Scientist: The target is the SRCR domain of a scavenger receptor cysteine-rich domain superfamily protein from Patiria pectinifera: IRLVSGNQREFGAVELLVDSQWGSICADNWGPNEGAVACKQLGYCAAKGTQKGLQPARTQGKMHFSSMNCTGSESRLRDCVHTYGGYTCNGLVFEAVVQCK

The starting antibody Fv, numbered sequentially along each chain, is: VH: EVQLVESGGGVVQPGRSLRLSCAASGFDFSIYSMHWVRQAPGKGLEWVAVILYDEDNKYYADSVKGRFTISRDNSKSTLYLQMNNLRAEDTAVYYCARDAHDFDKNESTPAGQIGYWGQGTLVTVSS VL: QSVLTQPPSVSAAPGQKVTISCSGSSSNIGKAGVSWYQQLPGTAPKLLIYDDKKRPSGIPDRFSGSKSGTSATLGITGLQTGDEADYYCGTLDVKKIVNVFGGGTKLTVL

Modelled complex:
């Protein structure tokens, strides 16, 4: 897991490594529970906030997951309920963004 | 409190250039997308451009593509608009604006919603 | 012309309720959050509503927003003379990645 596109280590768009390729997460169900799991997986204590961010051209067509649905207690985003291979994000342009703390 | 202060407006002849600046304070500028919106005298609002927090990803209205360049310097908390080849129809009050989303809230909001506005700077393009 | 359609004007007496409609399409209102703005004469726009129905701090609950399909509505109850202003809706068009506004609605409080 990593955060990209931000000027701060604790802020950015969330990417996961799948089959040696980094990809983003469709923000169709991206909220505080998902942010909490992401920040914990990154080694932070909590999420400060989340956003359904505009998808930069660099990540379009490289989404690994959609419909991410976490309880907030999972150790990794991949352990949450999800749909694999969400290329189009159901026509949405929003990617998962988080600020950790 | 969020403050946005535009500067650099004035009267210029058609075909000339002008650079607008917007000084931001009261929030962490480096994590927010920033917009320019304009309003011609007696007319409605027209969105001009957005630049994402990464300083690289930019989107423009068709009416200004190829003539205007949005930019930002996160280290100075400043947003810019370089306006080249100005036309009479570019005459407007230009507003600097921040995205409406607030990272301090415990909710997830879609980007691209304009939230806080400056007071504007007038650009007049006339011969 | 404006991408989002609003009525050009509405009016009502003090204490009454008004609604202002905003019609768009599946690529904007249908997929992105809707914001509403108040512009008093000679001033910058001020955010009233974002993400369809959320109010920023300092906006009284007599201002409300709702969305159904590709249309959004701003509701104002308990009208005051200070509410006389132009009102705009705005949203993102997700196909073009551009922000779009309605043409504005002039509210007169009689």
């Amino acid at each position: 897991i990593r955060l990209v596109s931000g000027n701060q280590r604790e802020f950015g768009a969330v990417e996961l490594l799948v089959d040696s390729q980094w990809g983003s997460i469709c923000a169709d169900n991206w909220g505080p529970n998902e942010g909490a799991v992401a920040c914990k997986q990154l080694g932070y204590c909590a999420a400060k906030g989340t956003q359904k961010g505009l998808q930069p051209a660099r990540t379009q067509g490289k989404m690994h997951f959609s419909s991410m649905n976490c309880t907030g207690s999972e150790s990794r985003l991949r352990d949450c309920v999800h749909t694999y291979g969400g290329y189009t994000c159901n026509g949405l342009v929003f990617e998962a963004v988080v600020q950790c703390k | 409190e969020v403050q946005l202060v535009e500067s650099g407006g004035g009267v210029v002849q058609p075909g000339r250039s002008l650079r607008l600046s917007c000084a931001a304070s009261g929030f962490d500028f480096s994590i927010y997308s920033m917009h320019w919106v304009r309003q011609a005298p007696g007319k409605g609002l027209e969105w001009v451009a957005v630049i994402l927090y990464d300083e690289d990803n930019k989107y423009y209205a068709d009416s200004v593509k190829g003539r205007f360049t949005i930019s930002r310097d996160n280290s100075k908390s400043t947003l810019y608009l370089q306006m080249n080849n100005l036309r009479a129809e570019d005459t407007a009050v230009y507003y600097c604006a921040r995205d409406a989303h607030d990272f301090d809230k415990n909710e997830s909001t879609p980007a691209g919603q304009i939230g806080y506005w400056g007071q504007g700077t007038l650009v007049t393009v006339s011969s | 012309q404006s991408v989002l359609t609003q009525p050009p004007s509405v009016s009502a007496a003090p204490g009454q309720k008004v609604t202002i409609s905003c019609s768009g399409s599946s690529s904007n209102i249908g997929k992105a959050g809707v914001s509403w703005y108040q512009q008093l004469p000679g001033t910058a726009p001020k955010l009233l509503i974002y993400d369809d129905k959320k109010r920023p701090s300092g906006i009284p609950d007599r201002f409300s927003g709702s969305k159904s399909g590709t249309s959004a509505t701003l509701g104002i109850t308990g009208l005051q003379t200070g509410d006389e202003a132009d009102y705009y809706c705005g949203t993102l068009d997700v196909k073009k990645i551009v922000n779009v506004f309605g043409g504005g609605t002039k509210l007169t409080v009689l």

Colleague: Every structure and outcome here comes from a computational prediction, with no lab measurement.

Scientist: What does heavy-chain P110E with light-chain I97R do?

Colleague: Predicted binding is improved, and this mutant becomes the baseline. In CDR-L3, light-chain Arg97 keeps isoleucine's contacts with the target's Leu54 and Val93, while reaching Ala57 and hydrogen-bonding to the Gln55 backbone. In CDR-H3, heavy-chain Glu110 lies against target Lys52 and Phe94, as proline did. Arginine's reach may help, though the edits aren't separated.

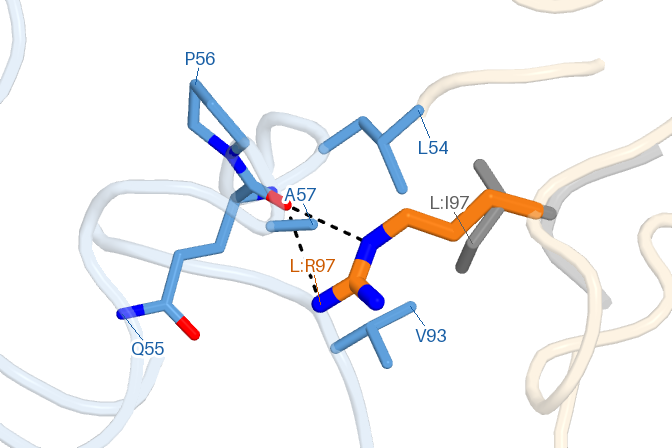
Light-chain I97R near target Leu54, Gln55, Ala57 and Val93, with the old side chain gray, the new one orange and the target blue. Only one of the repeated predictions is pictured each time, with dashes for its possible hydrogen bonds; the discussion ignores those that don't recur across predictions.

Scientist: And heavy-chain Y53R with light-chain V94A?

Colleague: That comes out behind in the prediction. In CDR-H2, arginine still touches target Phe11 and adds hydrogen bonds to Ser5 and Asn7, but lacks tyrosine's ring. Alanine only grazes target Val93, which valine rested against. Poorer packing may outweigh the new bonds.

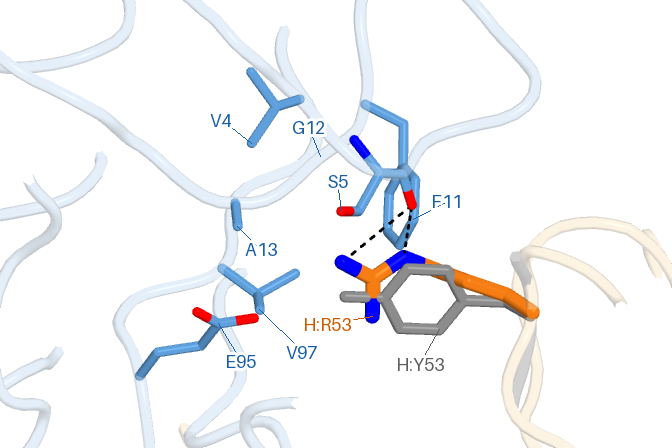
Heavy-chain Y53R near target Ser5 and Phe11.

Scientist: What about heavy-chain D54G/E110V?

Colleague: Predicted binding is reduced. Glycine nearly loses aspartate's contact with target Ser5. Valine keeps target Phe94 but leaves Lys52, whose positive charge plausibly suits glutamate better.

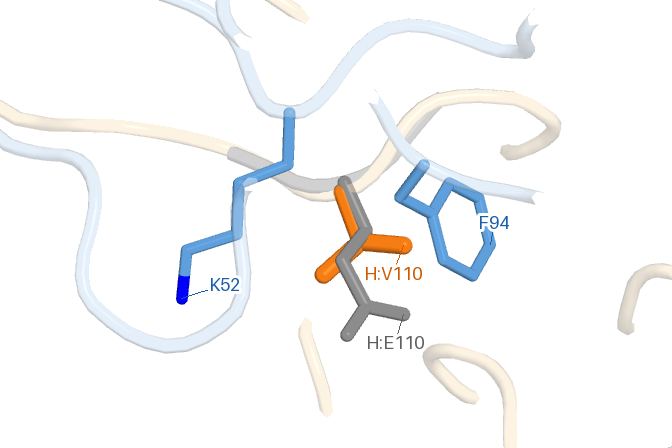
Heavy-chain E110V with target Lys52 and Phe94.

Scientist: Heavy-chain H101N/S108T, both in CDR-H3?

Colleague: This is expected to be a stronger binder, and is the new baseline. Asparagine preserves histidine's hydrogen bond to the target's Thr50 backbone. Threonine gives up serine's bond to the target's Trp30 backbone, but keeps one to Thr50 and now nestles against Trp30 and Gln51. Either edit could be responsible.

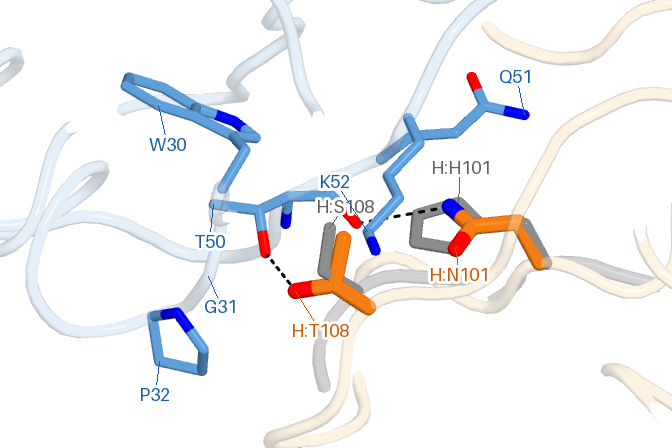
Heavy-chain H101N/S108T near target Trp30, Thr50 and Gln51.

Scientist: How does heavy-chain N57D/T109V fare?

Colleague: It comes out ahead in the prediction and is carried forward as the baseline. In CDR-H2, aspartate keeps asparagine's contact with target Pro56 and adds a salt bridge to Arg58, which heavy-chain Asp54 now also pairs with. Valine retains threonine's backbone bond to target Lys52. Charge pairing seems the likelier explanation.

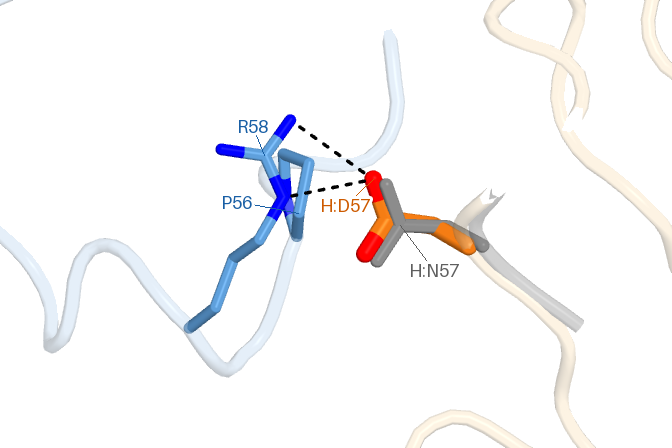
Heavy-chain N57D with target Pro56 and Arg58.

Scientist: Then heavy-chain D54T/V109P?

Colleague: The prediction puts it behind. Threonine still touches target Ser5 but cannot form the salt bridge to Arg58. Proline has no backbone NH to donate, and the hydrogen bond to target Lys52 disappears. Both losses may matter.

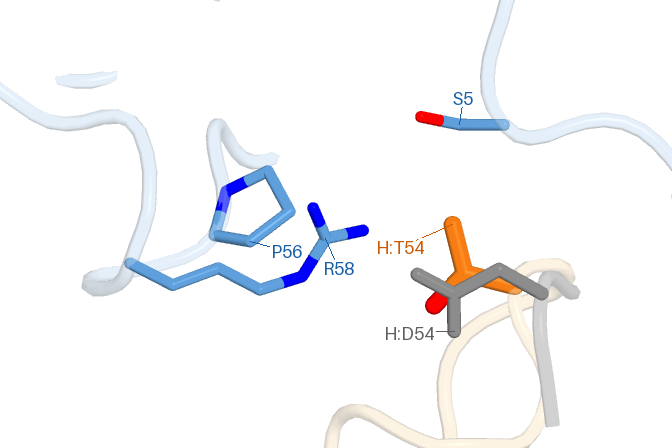
Heavy-chain D54T near target Ser5 and Arg58.

Scientist: What happens with heavy-chain Y53L/D57K?

Colleague: Predicted binding is greatly reduced. Leucine keeps target Phe11 but loses Ser5, and lysine finds no stable partner. Both salt bridges to target Arg58 vanish, as might be expected with a positive charge placed beside it.

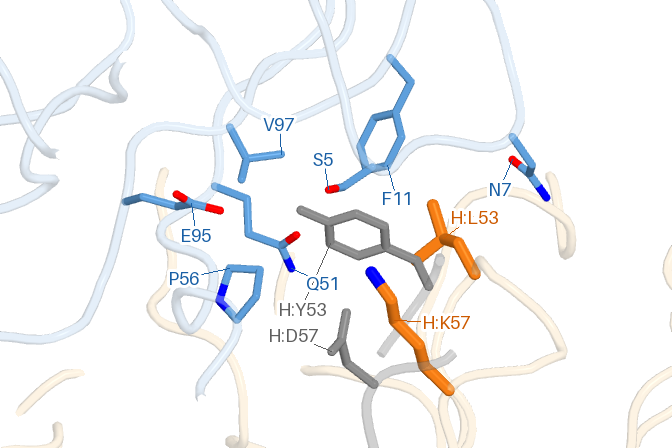
Heavy-chain Y53L/D57K near target Ser5, Phe11 and Pro56.

Scientist: And heavy-chain D57N/A111Q?

Colleague: A weaker binder is expected. Asparagine reduces the salt bridge with target Arg58 to a hydrogen bond. In CDR-H3, glutamine keeps alanine's backbone bond to target Lys52 and adds a hydrogen bond to the Leu54 backbone, but loses Phe94. The added bond apparently doesn't compensate.

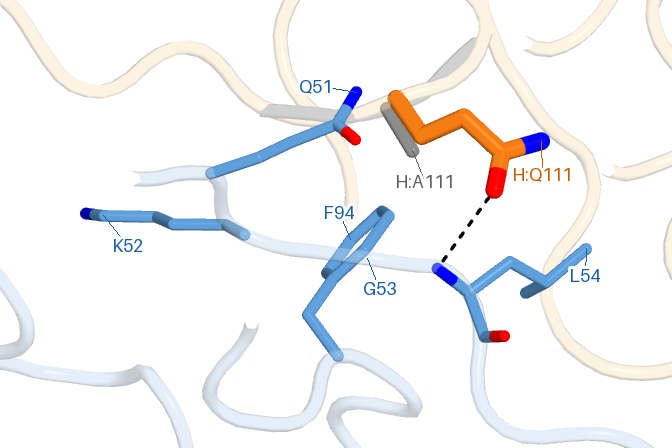
Heavy-chain A111Q near target Lys52, Leu54 and Phe94.

Scientist: Heavy-chain D57E/F103W?

Colleague: This mutant falls behind in the prediction. Glutamate keeps the charge, yet bonds to the target's Ala57 backbone instead of Arg58, so length seems to matter. In CDR-H3, tryptophan extends phenylalanine's contacts to target Val98 and Gln99 but loses the backbone bond to Gly49. Nearby bonds to target Thr50 and Gln51 also go, suggesting that the bulkier ring displaces the loop.

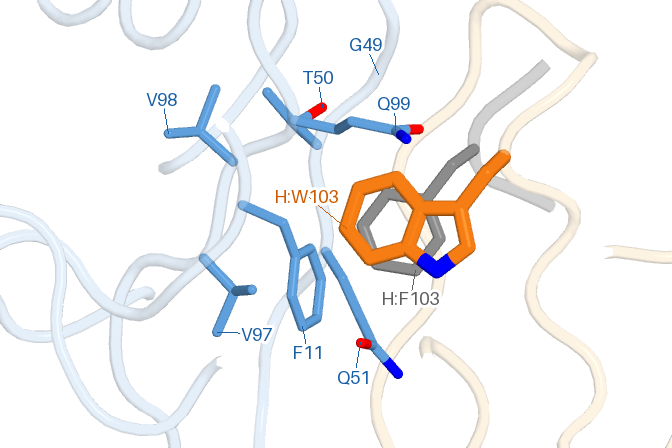
Heavy-chain F103W near target Phe11, Gly49, Val97 and Gln99.

Scientist: What of heavy-chain D57R/E107D?

Colleague: Predicted binding is reduced. Arginine finds the target's Glu95 and Leu54 backbone, but both salt bridges to Arg58 are lost, probably a poor trade. Heavy-chain position 107 hardly meets the target with either acid.

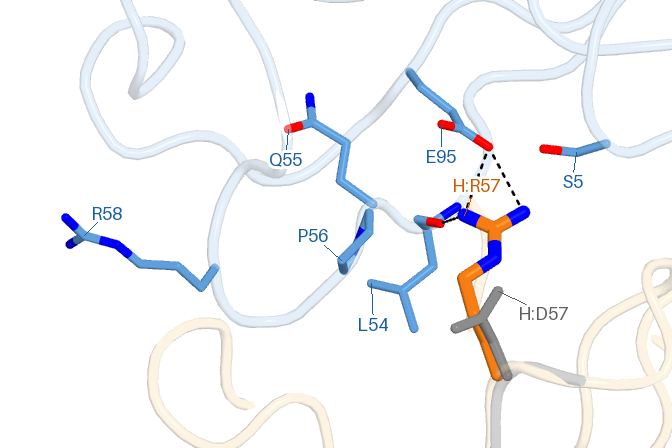
Heavy-chain D57R near target Leu54, Arg58 and Glu95.

Scientist: Suppose heavy-chain E110P and light-chain R97I restore the starting residues?

Colleague: That lands far behind in the prediction. Proline touches the same residues as glutamate, but isoleucine keeps only target Val93, losing Leu54, Gln55 and Ala57. Heavy-chain Tyr59 also lets go of target Leu54 and Ala57, so arginine may support its neighbor.

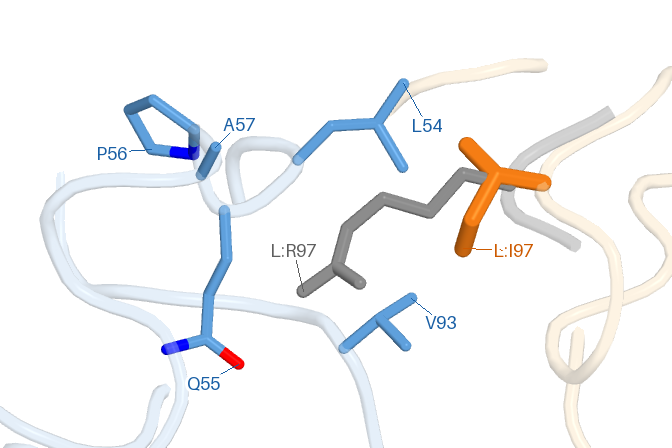
Light-chain R97I near target Leu54, Gln55, Ala57 and Val93.

Scientist: And heavy-chain Y53W/D104Q?

Colleague: Predicted binding is essentially unchanged, so the baseline stays. Tryptophan keeps target Phe11, bonds to the Ser5 backbone and adds Val97. Glutamine forfeits aspartate's salt bridge to target Lys48. Either both edits matter little or they cancel.

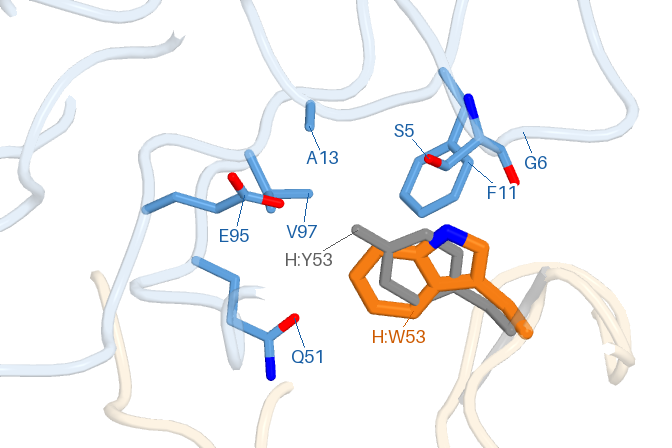
Heavy-chain Y53W near target Ser5, Phe11 and Val97.

Scientist: How about heavy-chain V109E/E110W?

Colleague: It is expected to be a much weaker binder. Both positions keep their contacts, the first with target Lys52 and the second with Lys52 and Phe94, so these don't explain it. Elsewhere, CDR-H3 loses hydrogen bonds to target Gly49, Thr50 and Gln51, perhaps because the loop shifts.

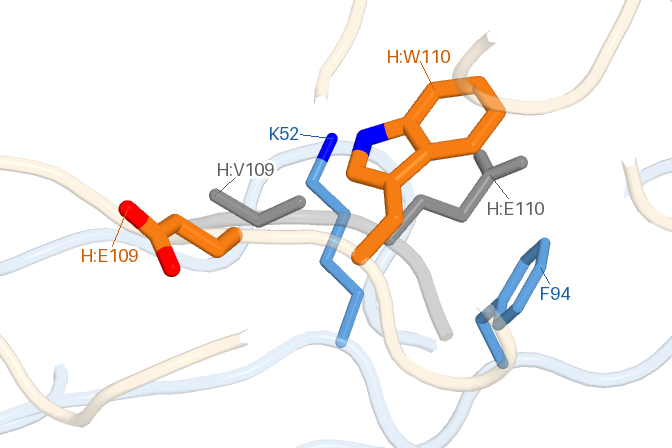
Heavy-chain V109E/E110W with target Lys52 and Phe94.

Scientist: Heavy-chain F103L/A111G?

Colleague: Predicted binding drops sharply. Leucine loses phenylalanine's contacts with target Gln51 and Val97, and the Gly49 backbone bond. Glycine keeps the backbone bond to target Lys52 but sheds Gly53, Leu54 and Phe94. Both smaller residues probably leave gaps.

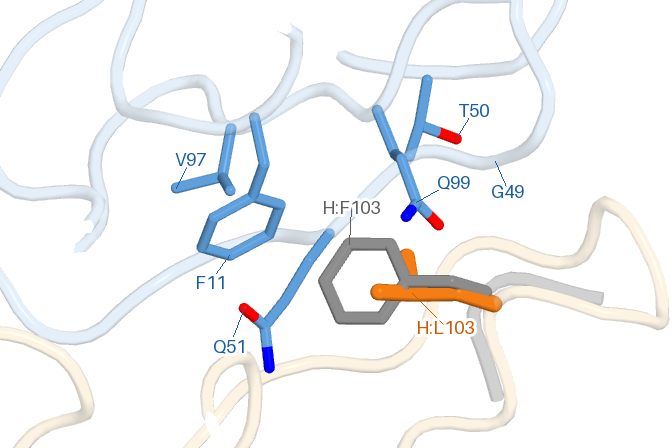
Heavy-chain F103L near target Phe11, Gln51 and Val97.

Scientist: What does heavy-chain D57S/F103N do?

Colleague: It comes out behind in the prediction. Serine offers target Arg58 only a neutral hydrogen bond. Asparagine bonds to target Gln99 but, of the ring's partners, keeps just Gly49. A small polar group seems ill suited to covering target Phe11 and Val97.

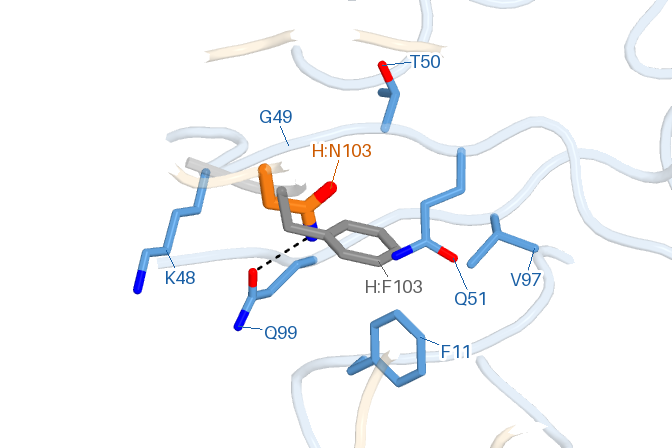
Heavy-chain F103N near target Phe11, Gly49, Val97 and Gln99.

Scientist: And heavy-chain Y59L with light-chain A32G?

Colleague: Weaker binding is predicted. In CDR-H2, leucine only brushes target Leu54 and has no hydroxyl to repeat tyrosine's bond to the Ala57 backbone. In CDR-L1, glycine lacks the methyl that touched target Phe94. Either loss could account for it.

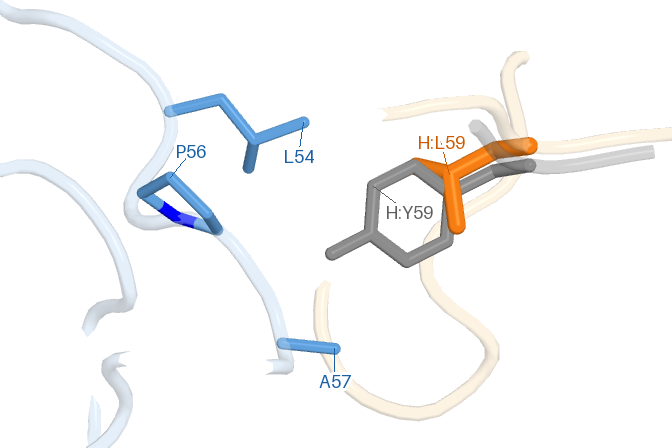
Heavy-chain Y59L near target Leu54 and Ala57.

Scientist: Heavy-chain E110V with light-chain R97H?

Colleague: Predicted binding is greatly reduced. Valine loses target Phe94 and scarcely reaches Lys52. Histidine keeps target Ala57 and Val93 but misses Leu54 and the Gln55 backbone, again suggesting that arginine's length is useful.

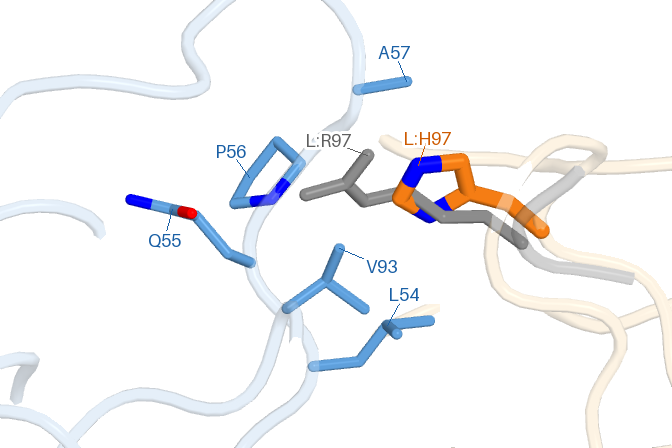
Light-chain R97H near target Leu54, Gln55, Ala57 and Val93.

Scientist: What about heavy-chain E55G/T108S?

Colleague: The prediction is about level, and the baseline is kept. Glutamate was only skimming target Asn7, so glycine gives up little. Serine trades threonine's packing against target Trp30 and Gly31 for hydrogen bonds to the Trp30, Gln51 and Lys52 backbones. Either small hydroxyl residue seems to fit.

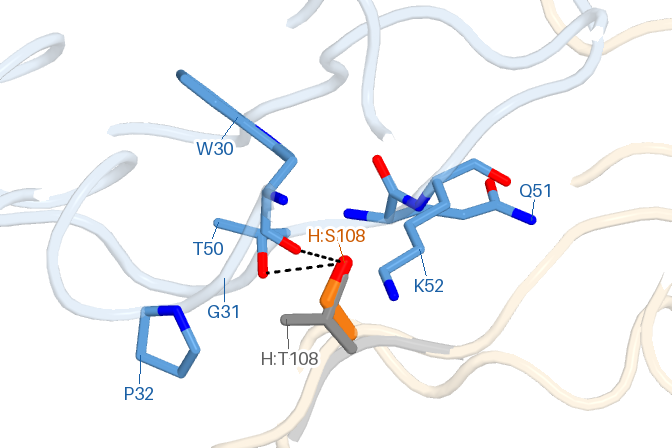
Heavy-chain T108S near target Trp30, Thr50, Gln51 and Lys52.

Scientist: Which design is best overall?

Colleague: The one with heavy-chain N57D/H101N/S108T/T109V/P110E and light-chain I97R. It has a confidently modelled interface and is far ahead of the start in predicted binding: VH: EVQLVESGGGVVQPGRSLRLSCAASGFDFSIYSMHWVRQAPGKGLEWVAVILYDEDDKYYADSVKGRFTISRDNSKSTLYLQMNNLRAEDTAVYYCARDANDFDKNETVEAGQIGYWGQGTLVTVSS VL: QSVLTQPPSVSAAPGQKVTISCSGSSSNIGKAGVSWYQQLPGTAPKLLIYDDKKRPSGIPDRFSGSKSGTSATLGITGLQTGDEADYYCGTLDVKKRVNVFGGGTKLTVL

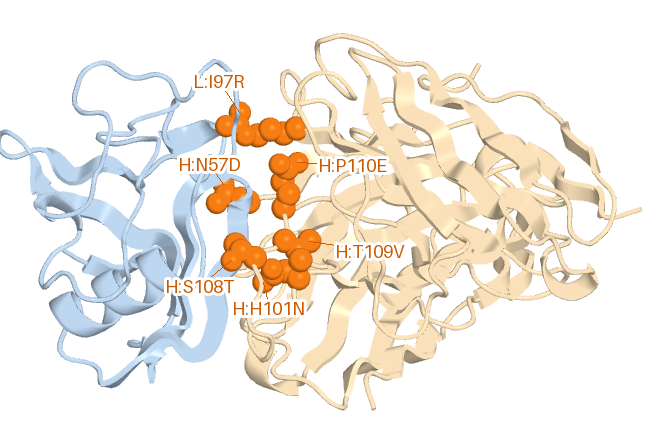
The final complex, with the target pale blue, the binder pale orange and side chains that differ from the start as orange spheres.

Scientist: So what does this target want from a binder?

Colleague: The edits all come in pairs, so single-position preferences are inferences. The predictions favor aspartates at heavy-chain 54 and 57 facing target Arg58, and arginine at light-chain 97 reaching the target's backbone at Gln55. They favor phenylalanine at heavy-chain 103 over target Phe11 and Val97, an aromatic at heavy-chain 53 beside Phe11, and tyrosine at heavy-chain 59 against target Leu54.

Along target Gly49 to Lys52, they favor a CDR-H3 that keeps its hydrogen bonds, with serine or threonine at heavy-chain 108, glutamate at 110 and alanine at 111. They disfavor neutral, positive or longer residues at heavy-chain 57, proline at 109, a larger or smaller side chain at 103, and trimming the small residues that touch target Val93 and Phe94.